# Refining a minibinder against a tail terminator protein

The target, a tail terminator protein or one domain of it: MPDSFRLTTLKALTSALEEITIANGYQHDLADRVHRGRVIVTQEDEIPLVTILEKPVFPEQLPTPGGSAASETKLELLIQGFADDDRRNPTDPAYLLLADVQKRLAVEKLRSDGFDIFGLGERVMSLNIGQGVVRPPDAVVSDTAFFWLPVTLTIGEKFNDPFA

The starting binder, a 91-residue minibinder: GKAYFGRVPGLEDLPEEFQEKVAAMMNELLVWAIMSSPSDEEIEKRFEKILEEILEAFEEVDSDSDMTEEDLEEVLEKRLDFILEAGEASR

All structures and binding outcomes here were computed, not measured.

The site combined target strands bearing L78, Q80, F82 and W148 with loops around V41, P56 and V141. The binder's N-terminal loop made backbone hydrogen bonds to target V41, Q43, V141 and D143. Its helix 1 lay across target I40, P56, F58 and L78, helix 2 reached E60, and helix 3 met R135 and W148. Each step mutated the working design, meaning the best binder so far, and was compared with it.

## Step 1: F5I and E28M

Binder F5, in the N-terminal loop, packed against target Q80, F82 and V141 and made backbone hydrogen bonds with V41 and V141. Binder E28, in helix 1, rested on target P56 and F58. The binder bearing F5I and E28M was predicted to stick less well than the working design, and was set aside.

M28 kept the same partners, but I5 retained only target F82 and lost its backbone bonds. The β-branched isoleucine may have disturbed the loop, though neither mutation was tested alone.

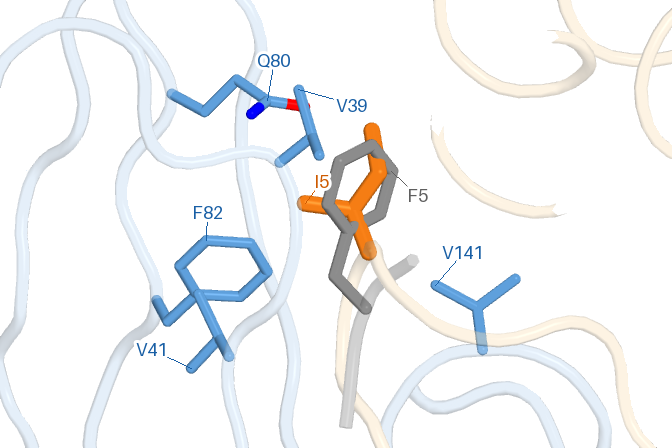
F5I near target V41, Q80, F82 and V141, with the old side chain gray, the new one orange and target residues blue. The close-ups each come from a single predicted structure, whose polar contacts are dashed; the text goes by what most predictions agree on, which may be fewer bonds.

## Step 2: F5A

F5A removed the same binder ring from target Q80, F82 and V141. The predicted outcome for binding was essentially no change, so F5 stayed.

A5 kept the backbone bonds to target V41 and V141 and packed against V41 and F82. This suggested that backbone pairing mattered more here than the ring.

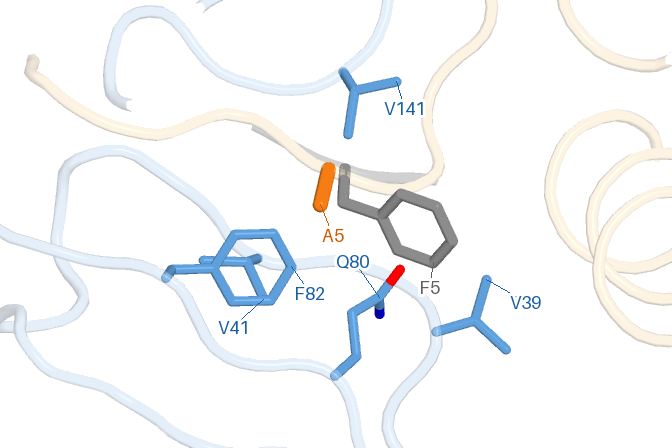
F5A near target V41, Q80, F82 and V141.

## Step 3: K2S and M35Q

Binder K2 touched target Q43 and hydrogen-bonded through its backbone to S142 and D143. Binder M35, in helix 1, lay against target K55, E76, L77 and L78. Together, K2S and M35Q were predicted to reduce affinity greatly, and were dropped.

No reliable bound structure emerged, so the new contacts were unknown. Putting a polar amide against the target's leucines may have been costly, but K2S could also have contributed.

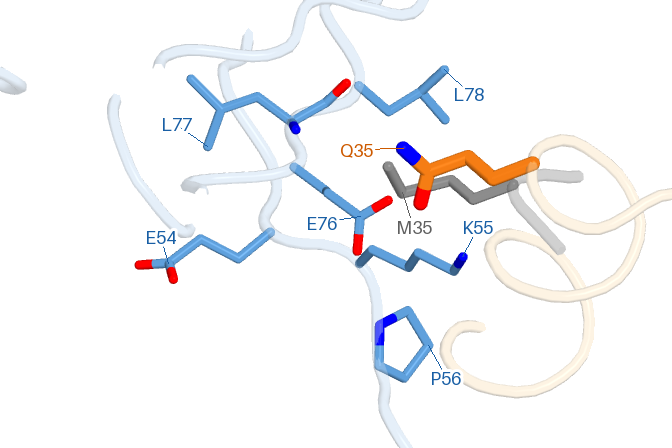
M35Q near target K55, E76, L77 and L78.

## Step 4: M35L

M35L placed a branched hydrocarbon where binder M35 met target K55, E76, L77 and L78. By the model's reckoning, this variant was a stronger binder, and it became the working design.

L35 gave up target E76 and reached P150, while binder V31 gained contact with target L53 and binder F82 with target F146. Leucine is compact, nonpolar and less flexible than methionine, and probably seated the helix more snugly.

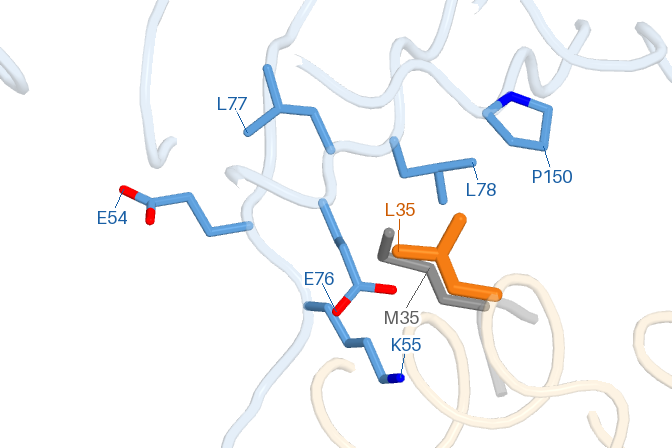
M35L near target K55, L77, L78 and P150.

## Step 5: P9Y and F82Q

Binder P9, in the loop, touched target V140, and binder F82, in helix 3, packed against target V141, F146 and W148. With P9Y and F82Q, the binder was predicted to hold the target far more weakly, and neither was kept.

Y9 met target A139, and Q82 touched only V140. Losing a ring from an aromatic cluster was a plausible cause, although replacing the rigid proline may also have mattered.

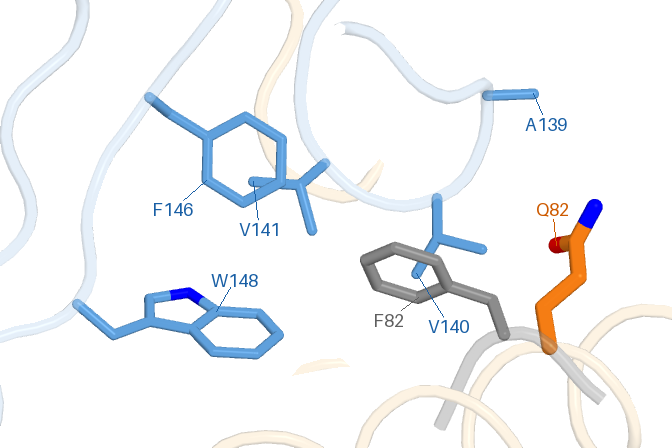
F82Q near target V140, V141, F146 and W148.

## Step 6: K2G, V31P and E85F

Binder K2 now only grazed the target around Q43 and D143, and binder E85 only grazed target R135. Binder V31 sat on target L53, P56 and L78. After K2G, V31P and E85F, the predicted outcome was a decline, so the working design stood.

G2 made backbone bonds to target D143, F85 packed against R135, and P31 kept valine's partners. These contacts did not explain the decline. Proline lacks the backbone NH a helix needs, making V31P one suspect.

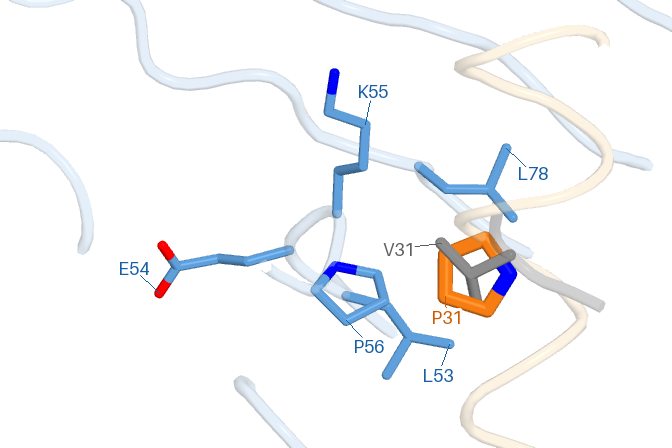
V31P near target L53, P56 and L78.

## Step 7: A23L and L35Q

In helix 1, binder A23 touched target I40, and binder L35 packed against target K55, L77, L78 and P150. A23L with L35Q was predicted to lower affinity sharply, and the pair was discarded.

L23 still met target I40. Q35 hydrogen-bonded to the backbone of target K55, E76 and L77 but lost P150. A buried amide must shed its water, so such bonds may not have repaid the lost nonpolar packing. The bulkier L23 could have shared the blame.

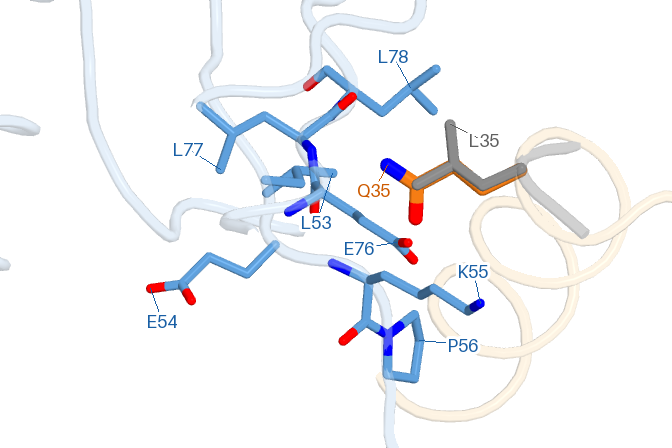
L35Q near target K55, E76, L77 and L78.

## Step 8: G1Y and L35E

G1Y changed the binder's first residue, which had no lasting target contact, and L35E replaced the leucine lying against target K55, L77, L78 and P150. The model rated this variant a much weaker binder, and it was not adopted.

It yielded no trustworthy bound structure. A charge beside the target's leucines and acidic E76 was a likely liability, though G1Y was not tested separately.

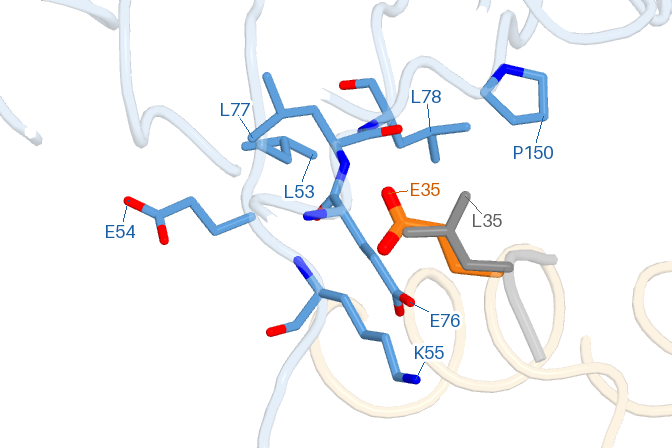
L35E near target K55, E76, L78 and P150.

## Step 9: G1S and Y4R

Binder G1 made no steady contact, while binder Y4 lay against target T42, Q43 and D143. The binder bearing G1S and Y4R was predicted to stick better, and became the working design.

S1 stayed free. R4 packed against target Q43 and D143 and added a backbone bond with D143, while binder F5 gained target S142. Arginine may have suited this acidic neighborhood, although no salt bridge appeared and the two mutations were never separated.

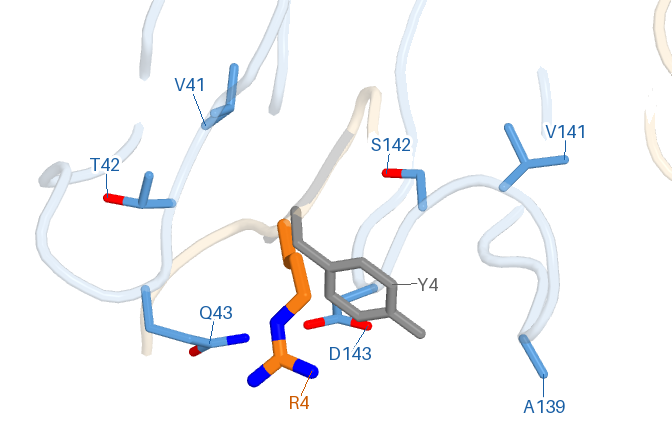
Y4R near target T42, Q43 and D143.

## Step 10: L35Y

L35Y put a large ring where binder L35 touched target K55, L77, L78 and P150. The predicted result was a steep decline in binding, so leucine stayed.

Y35 hydrogen-bonded to target T152 and touched E76, but lost L78. Tyrosine was probably too long and flat to fit as leucine had, and its new bond did not compensate.

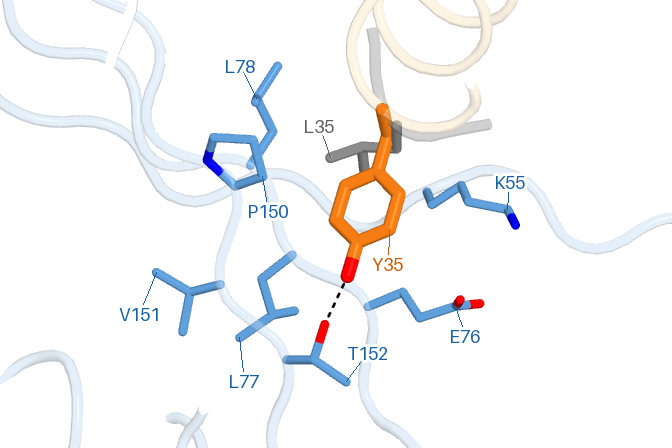
L35Y near target K55, L78, P150 and T152.

## Step 11: L35Y and S36A

The same replacement of binder L35 was paired with S36A, at a neighboring serine that hydrogen-bonded to target K55. The pair was predicted to reduce affinity greatly, and was dropped.

Y35 made the same contacts as in step 10, and A36 only brushed target K55. Since L35Y alone had caused a large predicted loss, it probably sufficed here too.

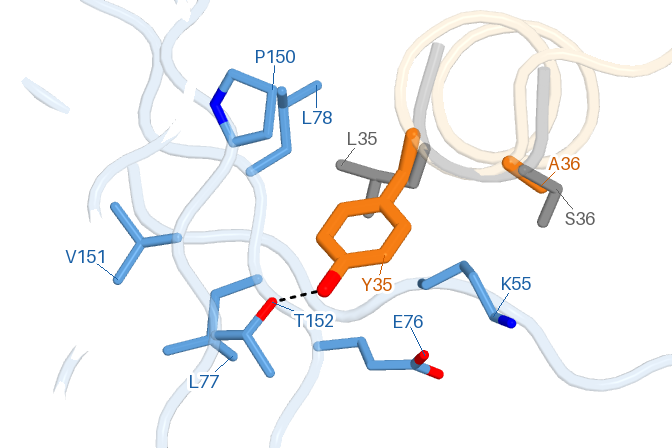
L35Y and S36A near target K55, L78, P150 and T152.

## Step 12: G6R

Binder G6, in the loop, lightly touched target V39, I40 and V141. By the model's reckoning, the G6R variant was a far weaker binder, and glycine was retained.

R6 formed a salt bridge with target D143 and a backbone bond with V141, but the loop rearranged. Binder F5 lost its backbone bond to target V41 and its packing on F146, and binder R7 left target I40. The original arrangement probably depended on glycine's small size or backbone freedom.

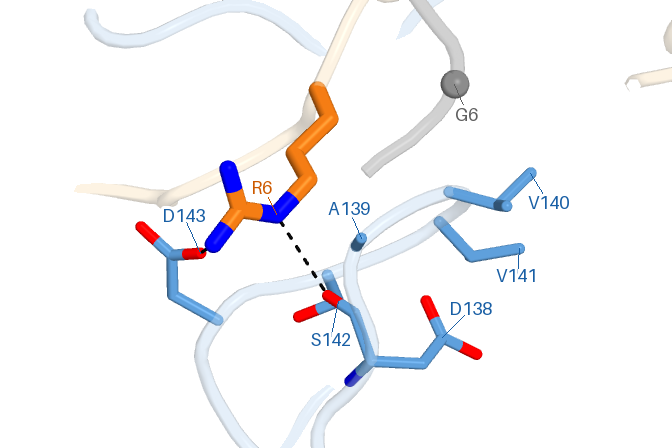
G6R near target A139, V141 and D143, with the old binder laid onto the new pose.

## Step 13: N27Y

Binder N27, in helix 1, rested against target V39. With N27Y, the binder was predicted to stick much less well, so the mutation was left behind.

Y27 reached target L53, Q80 and V141 as well, and hydrogen-bonded to Q80. However, binder F5 lost target S142 and F146, and binder R7 lost target I40. The ring apparently crowded the binder's own loop.

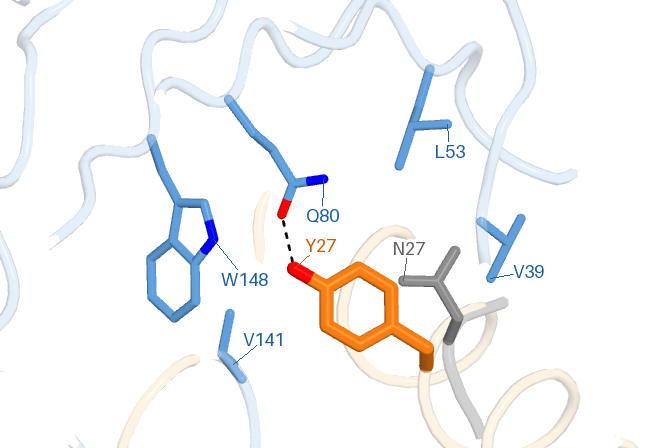
N27Y near target V39, L53, Q80 and V141.

## Step 14: F5Y, L30F and E59R

Binder F5 packed against target V41, F82, V141, S142 and F146. Binder L30, in helix 1, just reached target W148, and binder E59, in helix 2, had no steady contact. With F5Y, L30F and E59R, the predicted outcome was an improvement, and all three entered the working design.

Y5 kept phenylalanine's contacts and added a hydrogen bond to target Q80. F30 packed against target L78 and W148, while R59 stayed free. Both rings plausibly helped by extending the existing interface, but no single mutation could be credited.

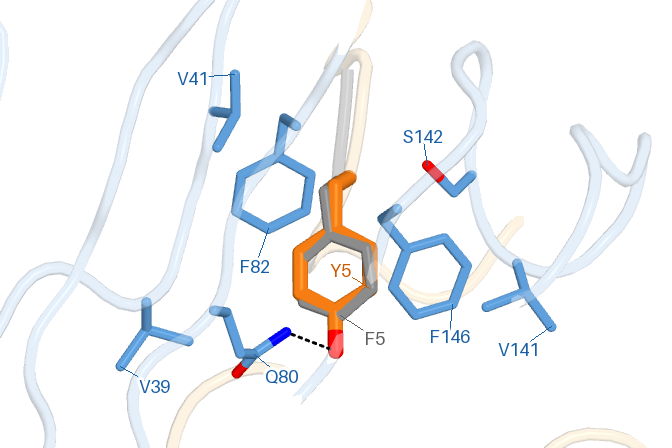
F5Y near target V41, Q80, F82, V141 and F146.

## Step 15: M25L, K45E and F47Y

Binder M25, in helix 1, and K45 and F47, in helix 2, had no persistent contact with the target. M25L, K45E and F47Y together were predicted to preserve affinity, and the working design was left unchanged.

The new residues also stayed clear of the target, which probably explained their small effect.

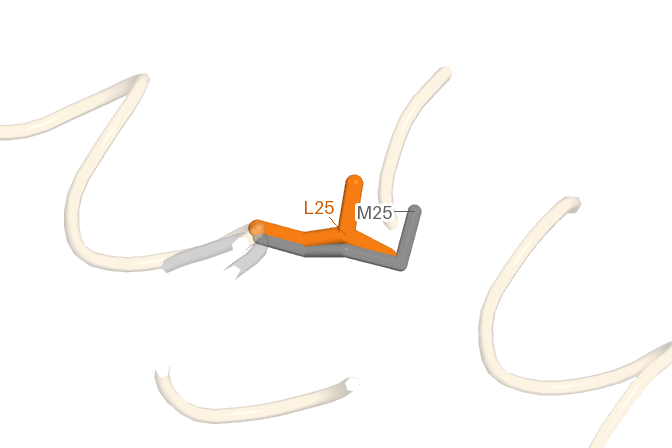
M25L, with no target residue close enough to be drawn.

## Step 16: R46Q

Binder R46, in helix 2, packed against target F58 and formed a salt bridge with target E60. The model judged the R46Q variant about as good a binder as the working design, which kept its arginine.

Q46 still touched target F58 but lost the salt bridge. That ion pair probably added little, as is common where water can screen the charges.

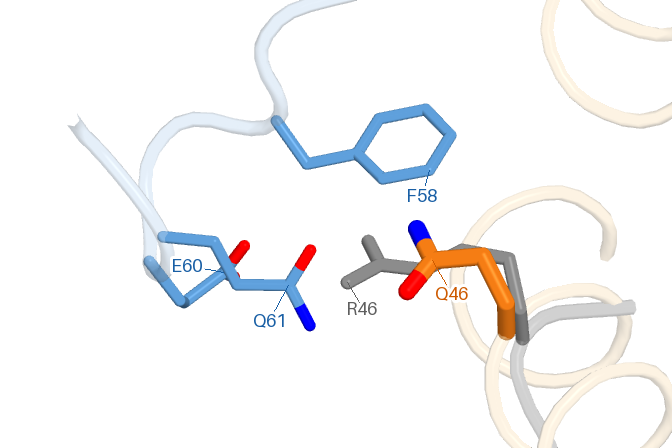
R46Q near target F58 and E60.

## Step 17: R79M

Binder R79, in helix 3, only skimmed target V140 and V141. The binder bearing R79M was predicted to stick far less well, and was set aside.

M79 packed against target V140, while binder R4 lost target V41 and D143, including its backbone bond to D143. The local contacts did not explain so large a drop, but R79 may have supported the loop indirectly.

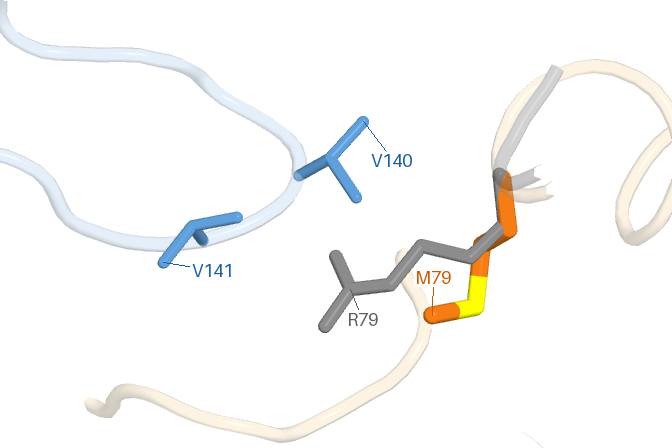
R79M near target V140 and V141.

## Step 18: E44K and R46Q

E44K changed a binder helix 2 residue with no steady contact, and R46Q again replaced the arginine that met target F58 and E60. The predicted outcome was no appreciable change, and neither was carried forward.

K44 stayed free and Q46 kept only target F58, again suggesting that the salt bridge was dispensable.

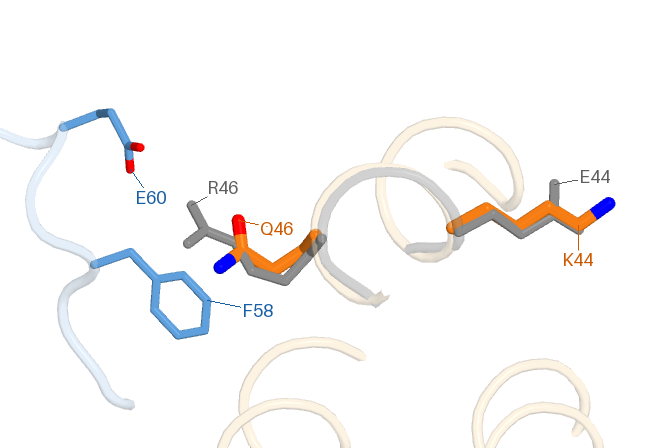
R46Q and E44K, with target F58 and E60 drawn.

## What the predictions favor

The best design came from step 14 and carried G1S, Y4R, F5Y, L30F, M35L and E59R. It was predicted to bind far better than the starting binder, with a confidently modelled interface.

Its sequence: SKARYGRVPGLEDLPEEFQEKVAAMMNELFVWAILSSPSDEEIEKRFEKILEEILEAFREVDSDSDMTEEDLEEVLEKRLDFILEAGEASR

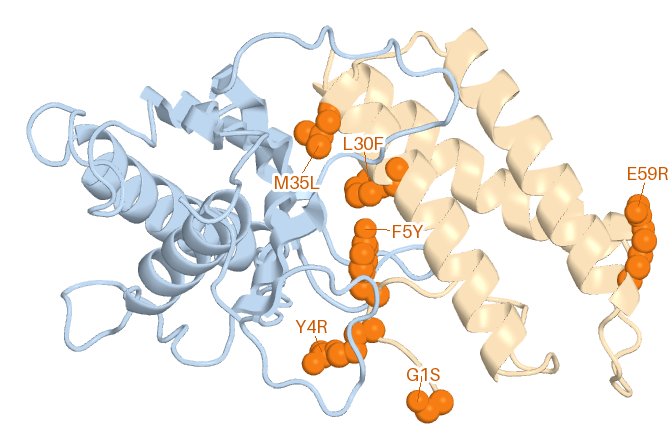
The final complex, with the target pale blue, the binder pale orange and side chains that differ from the start as orange spheres.

The predictions favored a nonpolar core on target L53, P56, L78, F146, W148 and P150, covered by binder F30, V31, I34, L35 and F82. Position 35 gave the clearest preference: leucine improved on methionine, tyrosine fared much worse, and so did every variant carrying glutamine or glutamate there.

They also favored an N-terminal loop paired with the backbone of target V41 and D143. The best version had arginine at binder position 4, glycine at 6 and tyrosine at 5, hydrogen-bonded to target Q80, although a ring at 5 was not essential. Binder R79 was worth keeping despite its light contact, whereas position 46 tolerated losing its charge.

The predictions argued against bulky residues at binder positions 6 and 27 and, less certainly, against proline at 31 or a polar residue at 82. Above all, they disfavored new hydrogen bonds or salt bridges that came at the cost of core packing or the loop's fit.